An antibody Fv against the MazEF toxin of Pseudonocardia

The target is the toxin component of a MazEF toxin-antitoxin module from Pseudonocardia, an endonuclease that cuts mRNA; the sequence used may be one domain of it.

Target sequence: MSEIRRGDIRRYEPVLARPGQSLYRVVVSPDAFNQSASPIVLGLHVVDHDPGGLLAVQTGSGGWALIPSIEGVHKRRLGEIVGRLTAEEREAVDRALKAVLDLD

The site combines a greasy strand surface (I9, Y24, V46, V47, L66, V82) with loops on either side. One loop, L16 to L23, carries the positive R18 beside P19 and G20. Another, D48 to L55, carries the negative D48 and D50 with P51, L54 and L55. P68 and S69 lie at a further edge. The binder is an antibody Fv, numbered sequentially along each chain.

Starting design: VH: QVQLQQSGPGLVKPSQTLSLTCGISGDSITSSNVLWNWLRQSPSRGLEWLGRTFYNSQWVNDYAVSMKSRITINPDTSRNQFSLQLNSVTPEDTAVYYCARVKVEQTFTGSTMKVVWGRGTLVTVSS VL: QSVLTQPPSASGTPGQRVTISCSGSSSLTVLMSINWYQQVPGKPPKLLIYYNKRRASGVSDRFSGSKSGTSASLAISGLQSEDEADYYCEASDYLVFISVFGGGTKLTVL

In silico complex, binder last:
């Protein structure tokens, strides 16, 4: 398993797979946190269709990061990398997260 | 070539239980990536999703919030069918009831969705 | 009150473009995917559009879907007499695992 890094888009292995649920997550937590002893990282759901609206960021890898879907993701549930945010996309995700969470 | 065959009584008395069955041909009820749904349609309420069942190493049911207290959906693997029970019916439960198979294939770049409907069953709730 | 609001009717003449709106009353509809169904009287609904704008297999490219925030729209270009039907939007949510339908729109082709 490659080291988990901020901006990774990885396959997600749910405890109970449901038809239609997103099987992909983008890691948004900092690498200091990602590479700590914590069993979790912070991630967003990634979907393969345009959700329509201001709360999703399109990635060059072909998916959309859903900003309100921020959650703790167990590291053991993350699999292979299927994409990675560019620097510009990471900045867009950061701005959207700040807006949704009402942070300065 | 998946087809759904609905059966059940078309008349039910108030306060009793509505029971319908959906038989499946051309697919298995335990097929992966498939949701087995019940819906209904009436002039006053339009089209309503009632709930569904699906198999993922165990059976999982989801029910509409408004229906949770009265609804049960049961899979039957030996007969390759699934049923709807709706308790304590009133005339407002009069509707055409549909079963539907929803298949979702998820990929990173191209998910698909396909839907097959049963023909519908009119159920009248009346004294 | 339906969570999704559609106009009860719409009309157009052959060859025109018609749009049917679907508006959510809750901010949660921002996260939900919109599907569109066509229903000819006496038959079950038929899937036209899923995941906001993806056409189902065999559906004409005269049908298109869009979504912005809590609002979605179905557009039918080059209107034809066989497009006269009821149209329903559906919001479905992979986070909460529920499905809700709009009240439906009866499209008349004049």
């Amino acid at each position: 398993m490659s080291e988990i890094r901020r901006g990774d888009i990885r396959r997600y292995e749910p405890v109970l797979a449901r038809p239609g649920q997103s099987l992909y997550r983008v890691v948004v937590s900092p690498d200091a946190f990602n590479q700590s002893a914590s069993p979790i990282v912070l991630g967003l759901h990634v979907v393969d269709h345009d959700p329509g609206g201001l709360l999703a960021v399109q990635t060059g890898s072909g998916g959309w990061a859903l900003i309100p879907s921020i959650e703790g993701v167990h590291k053991r549930r993350l699999g292979e990398i299927v994409g990675r945010l560019t620097a510009e996309e990471r900045e867009a995700v950061d701005r959207a997260l700040k807006a949704v969470l009402d942070l300065d | 070539q998946v087809q759904l065959q609905q059966s059940g009584p078309g008349l039910v008395k108030p306060s009793q239980t509505l029971s319908l069955t959906c038989g499946i041909s051309g697919d298995s009820i335990t097929s992966s990536n498939v949701l087995w749904n019940w819906l209904r349609q009436s002039p006053s309420r339009g089209l309503e999703w009632l709930g569904r069942t699906f198999y993922n190493s165990q059976w999982v049911n989801d029910y509409a919030v408004s229906m949770k207290s009265r609804i049960t959906i049961n899979p039957d693997t030996s007969r390759n069918q699934f049923s709807l029970q709706l308790n304590s019916v009133t005339p407002e439960d009069t509707a055409v009831y549909y079963c539907a198979r929803v298949k979702v294939e998820q990929t990173f770049t191209g998910s698909t969705m396909k839907v097959v409907w049963g023909r519908g069953t009119l159920v009248t709730v009346s004294s | 009150q339906s969570v999704l609001t559609q106009p009860p009717s719409a009309s157009g003449t052959p060859g025109q473009r018609v749009t049917i709106s679907c508006s959510g009353s809750s901010s949660l509809t921002v996260l939900m995917s919109i599907n569109w169904y066509q229903q000819v009287p006496g038959k079950p609904p038929k899937l036209l559009i899923y995941y906001n704008k993806r056409r189902a297999s065999g559906v004409s490219d005269r049908f298109s879907g869009s979504k912005s925030g809590t609002s979605a729209s179905l557009a039918i270009s080059g209107l034809q007499s066989e497009d006269e039907a009821d149209y329903y939007c559906e919001a479905s949510d992979y986070l909460v695992f529920i499905s809700v339908f709009g009240g439906g729109t009866k499209l008349t082709v004049l």

At the outset, heavy F54, N56 and D62 met the R18 loop, heavy F108 sat on the strands, and light R54 paired with D48. All structures and outcomes here were computed, not measured: each design was modelled in complex with the target and judged on its predicted interface. Each trial was compared with the best design so far, the baseline.

Trial 1 made heavy V34->N/light Y51->S/light Y94->T. In the baseline, heavy V34 made slight contact with target P19, light Y51 packed against H49, and light Y94 covered Q21, S22, H45, V47 and L66. The modelled interaction got weaker, and the baseline stood. None of the new side chains could be placed with confidence. Two aromatic rings had given way to small polar groups, which probably cost buried surface, but the trial could not divide the blame.

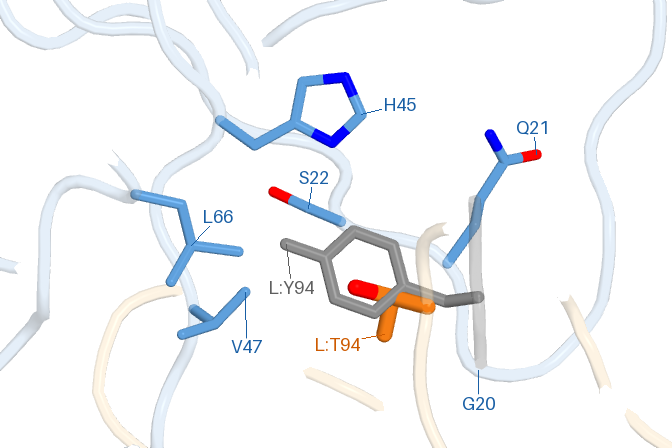
Light Y94->T, with the old side chain gray, the new one orange and target residues including Q21, H45, V47 and L66 blue. Dashes in these pictures mark polar contacts in a single prediction; the text goes by what most predictions agree on, which may be fewer bonds.

Trial 2 made heavy V60->I/heavy G110->M/light Y51->R. Heavy V60 had lightly touched R18, heavy G110 had given a backbone hydrogen bond to D48, and light Y51 had rested on H49. The modelled interaction stayed about the same, so the baseline was kept. I60 now packed on L16, while M110 kept only a slight contact with D48. Light R51 formed a salt bridge with D48 and still packed on H49, but light R54 lost its own salt bridge with D48. One plausible reading is that the two arginines competed for a single acid.

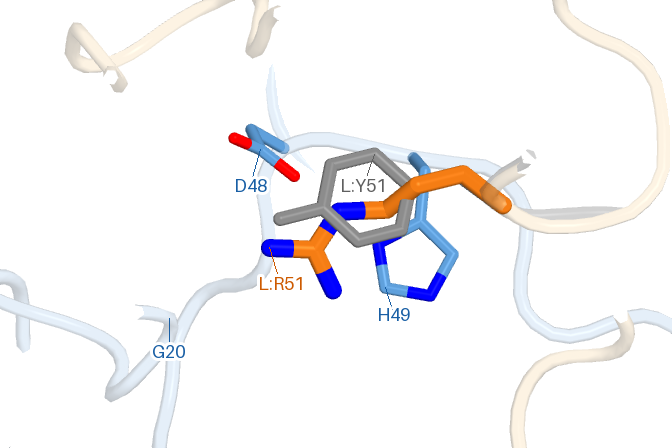
Light Y51->R beside target residues D48 and H49.

Trial 3 made heavy Q106->R/heavy T109->G/light Y94->F. Heavy Q106 had packed on G20, heavy T109 had brushed D48 and S61, and light Y94 had its broad contact around V47 and L66. The modelled interaction weakened, and the baseline stayed. No new side chain had a trustworthy position. Phenylalanine keeps the ring and loses only the hydroxyl, so that group may matter, but the two heavy-chain edits could equally be responsible.

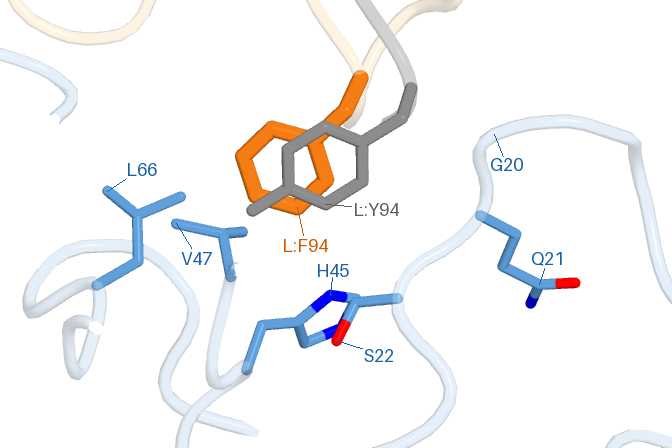
Light Y94->F beside target residues Q21, H45, V47 and L66.

Trial 4 made a single edit, heavy T107->N, at a residue that made only light contact with Y24 and D48. The modelled interaction was essentially unchanged, and the edit was not carried forward. N107 touched the same two residues just as lightly, and neighboring Q106 now also packed on L23. A side chain with so little contact probably had little to lose.

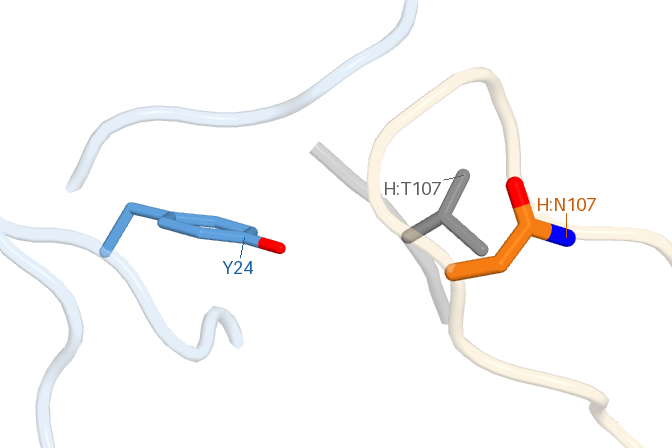
Heavy T107->N beside target residue Y24.

Trial 5 made heavy F54->L, where the phenylalanine had packed on R18 and P19. The modelled interaction became weaker, and the baseline held. The leucine could not be placed reliably. It is still greasy, so the likely loss was the flat aromatic ring, which suits both a proline and an arginine side chain.

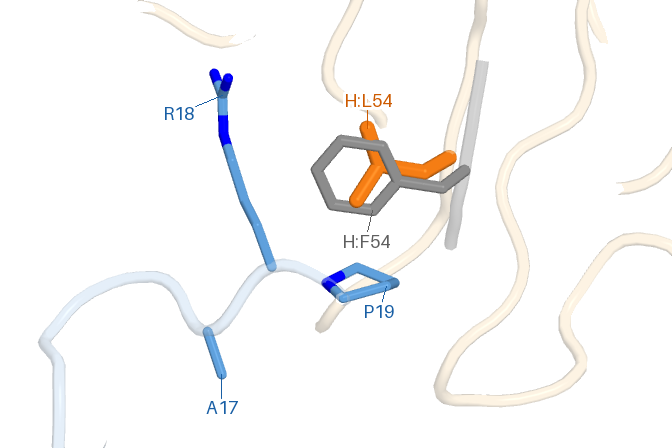
Heavy F54->L beside target residues A17, R18 and P19.

Trial 6 made heavy L35->H/heavy T109->S/heavy S111->L. Heavy L35 had packed on P19, T109 had only grazed D48 and S61, and S111 had bonded to D48 through both its backbone and its side chain. The modelled interaction got much weaker, so the baseline remained. None of the three replacements settled into a dependable position. Leucine at 111 cannot make the side-chain hydrogen bond to D48, and histidine at 35 is more polar than leucine; either could have contributed, and the trial did not separate them.

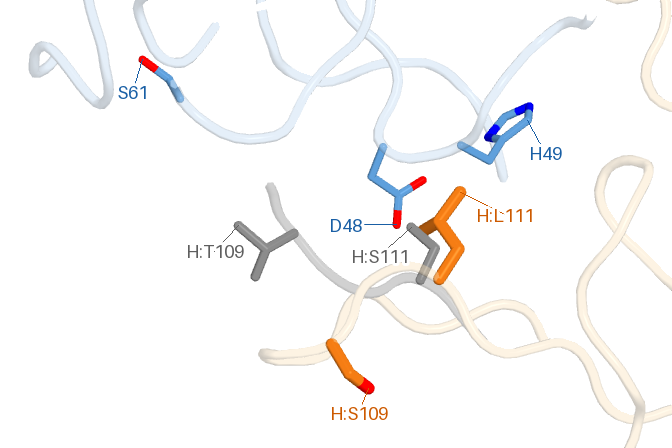
Heavy S111->L and T109->S, laid onto the earlier design's pose, beside target residues D48, H49 and S61.

Trial 7 made heavy F54->L/heavy Q106->R/heavy T109->G, touching the R18 and P19 contact, the packing on G20, and the light contact with D48 and S61 together. Again the modelled interaction was weaker, and the baseline was unchanged. The new positions were uncertain. F54->L had already been unfavorable alone, so it may account for this result; what the other two added remained unknown.

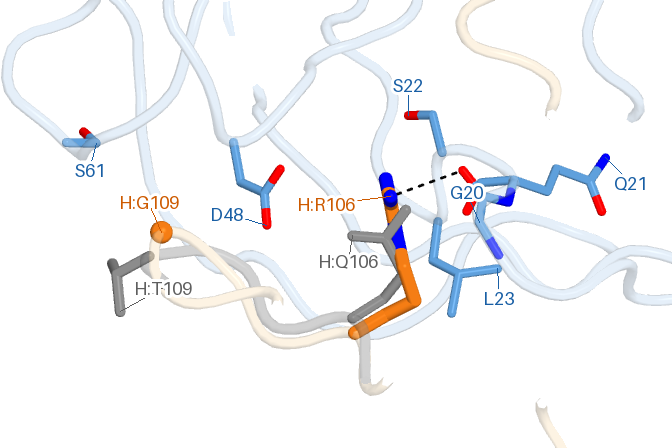
Heavy Q106->R and T109->G beside target residues G20, L23, D48 and S61.

Trial 8 made heavy N56->H. The asparagine side chain had hydrogen-bonded to the backbone of A17 and packed against that residue. The modelled interaction lost strength, and N56 was retained. The histidine had no reliable position. It can also hydrogen-bond, so its bulkier ring may simply have fitted less well beside A17.

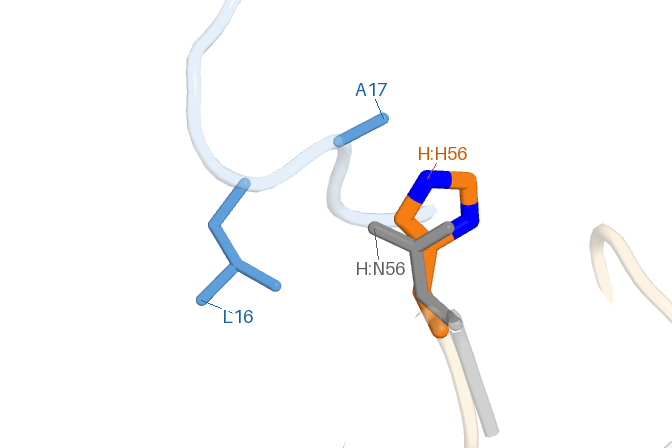
Heavy N56->H beside target residues L16 and A17.

Trial 9 returned to heavy T107, still in only slight contact with Y24 and D48, with the edit T107->G. The modelled interaction hardly moved, and the baseline stood. G107 kept those slight contacts, while light Y94 no longer packed on H45. As with asparagine, the position seemed to contribute little through its side chain.

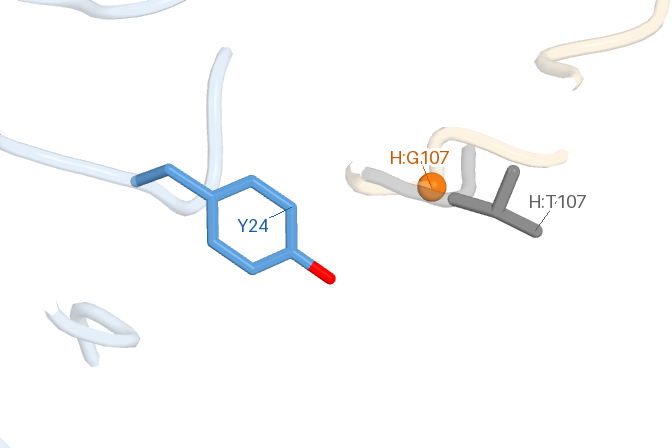
Heavy T107->G beside target residue Y24.

Trial 10 made heavy V104->T/heavy T107->N/heavy F108->Y. V104 had packed on G20, T107 had its slight contacts, and F108 had packed on I9, Y24, S61 and V82 with a backbone hydrogen bond to Y24. The modelled interaction became much stronger, and all three edits entered the baseline. The T104 side chain hydrogen-bonded to the backbone of G20. Y108 kept its backbone bond and its packing on I9, Y24 and V82, though not on S61. Heavy Q106 reached L23, light L31 reached P51 and light F97 reached Q21, while light S33 lost its bond to H49. T107->N had done little alone, so the gain probably came from the other two edits or from the combination; the new polar contact at G20 is one candidate.

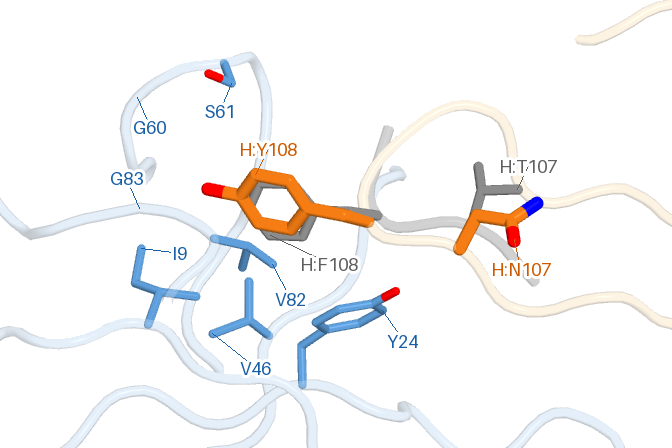
Heavy F108->Y and T107->N beside target residues I9, Y24, S61 and V82.

Trial 11 made heavy G110->H in this new baseline, where G110 gave a backbone hydrogen bond to D48. The modelled interaction weakened greatly, and glycine was kept. Yet H110 retained that bond, and Y108 gained packing on V46 and hydrogen bonds to T59 and S61. The packing of heavy Q106 on L23, light L31 on P51 and light F97 on Q21 disappeared. Those losses may be part of the cause, but the contacts do not fully explain so large a drop.

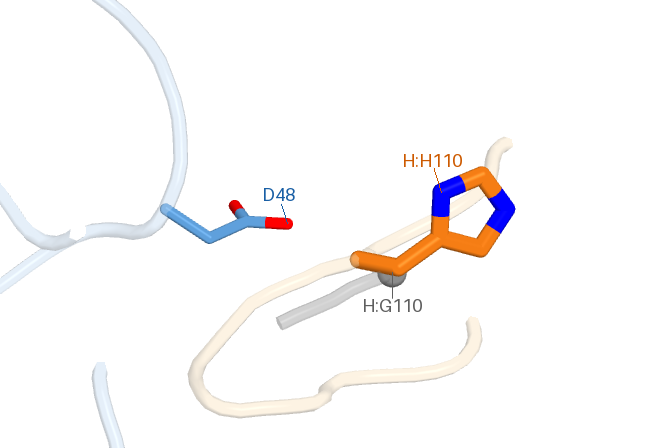
Heavy G110->H beside target residue D48.

Trial 12 made light S92->N, at a residue without steady target contact. The modelled interaction was practically level with the baseline, which kept S92. N92 made no steady contact either, though light V30 now packed on G53 and L55. A polar swap away from the target would be expected to matter little.

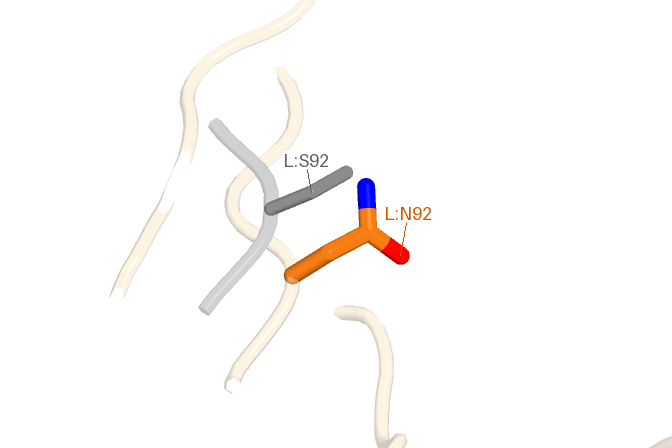
Light S92->N, with no target residue close enough to be drawn.

Trial 13 made light L95->F, where the leucine had packed on S69. The modelled interaction grew stronger, and F95 joined the baseline. It packed on P68 as well as S69, probably because the larger aromatic side chain covered more of this edge.

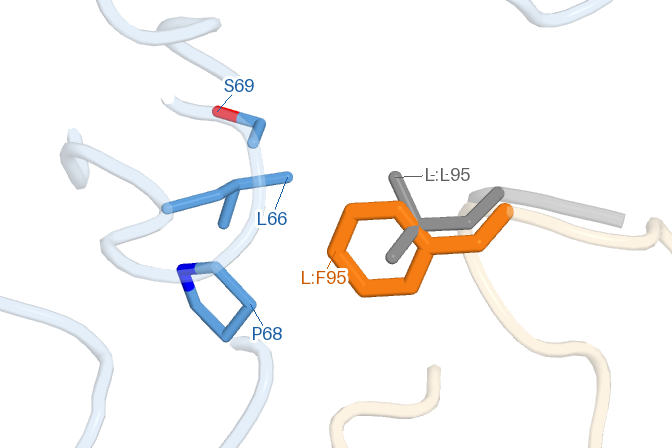
Light L95->F beside target residues L66, P68 and S69.

Trial 14 made light N52->T, replacing a side chain that hydrogen-bonded to the backbone of D50. The modelled interaction got weaker, and N52 stayed. T52 only skimmed D50, and light L28 lost its contacts with L54 and light K67 its bond to D50. The shorter threonine probably could not replace the asparagine's bond.

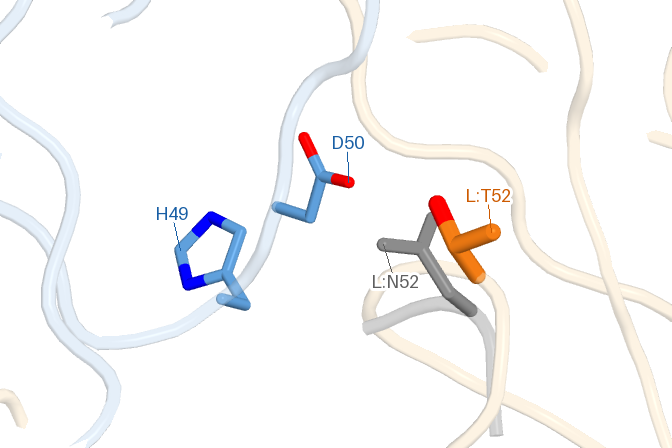
Light N52->T beside target residues H49 and D50.

The best design overall was therefore the one from trial 13, carrying heavy V104->T/T107->N/F108->Y and light L95->F. Its modelled interaction was much stronger than that of the starting design, and its predicted interface was confident.

Final design: VH: QVQLQQSGPGLVKPSQTLSLTCGISGDSITSSNVLWNWLRQSPSRGLEWLGRTFYNSQWVNDYAVSMKSRITINPDTSRNQFSLQLNSVTPEDTAVYYCARVKTEQNYTGSTMKVVWGRGTLVTVSS VL: QSVLTQPPSASGTPGQRVTISCSGSSSLTVLMSINWYQQVPGKPPKLLIYYNKRRASGVSDRFSGSKSGTSASLAISGLQSEDEADYYCEASDYFVFISVFGGGTKLTVL

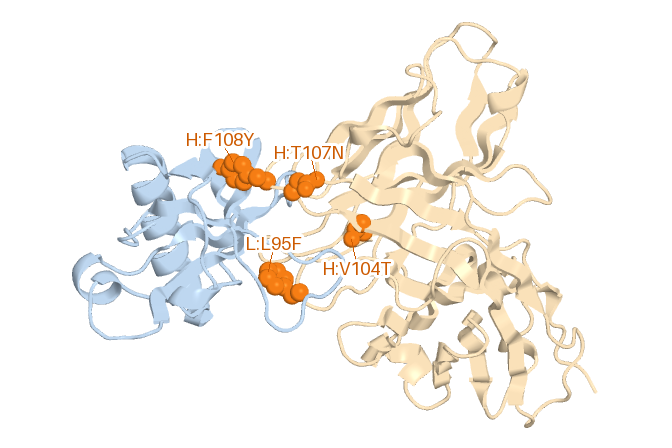
The whole final complex, target pale blue and binder pale orange, with the side chains that differ from the start as orange spheres.

What the predictions favored on this target was a precise match to each loop. At the R18 loop, they favored an aromatic ring at heavy 54 over R18 and P19, asparagine at heavy 56 for the A17 backbone, and the acid D62 paired with R18. Threonine at heavy 104 and tyrosine at heavy 108 arrived together in a much stronger design, so both are worth keeping, though neither was proved alone. Around D48 and D50, they favored light N52 and R54, with heavy S111 probably useful too. Glycine suited heavy 110: histidine was strongly unfavorable, while methionine, tested among other edits, made little difference. A second arginine at light 51 brought no net gain. Light F95 suited the P68 and S69 edge, and light Y94 is best left alone, although its replacements were never tested singly. Heavy 107 and light 92 tolerated the changes tried and offered little to gain. The main things to avoid were leucine at heavy 54, histidine at heavy 56 or 110, and threonine at light 52; arginine at heavy 106 remained doubtful, since it appeared only alongside other edits.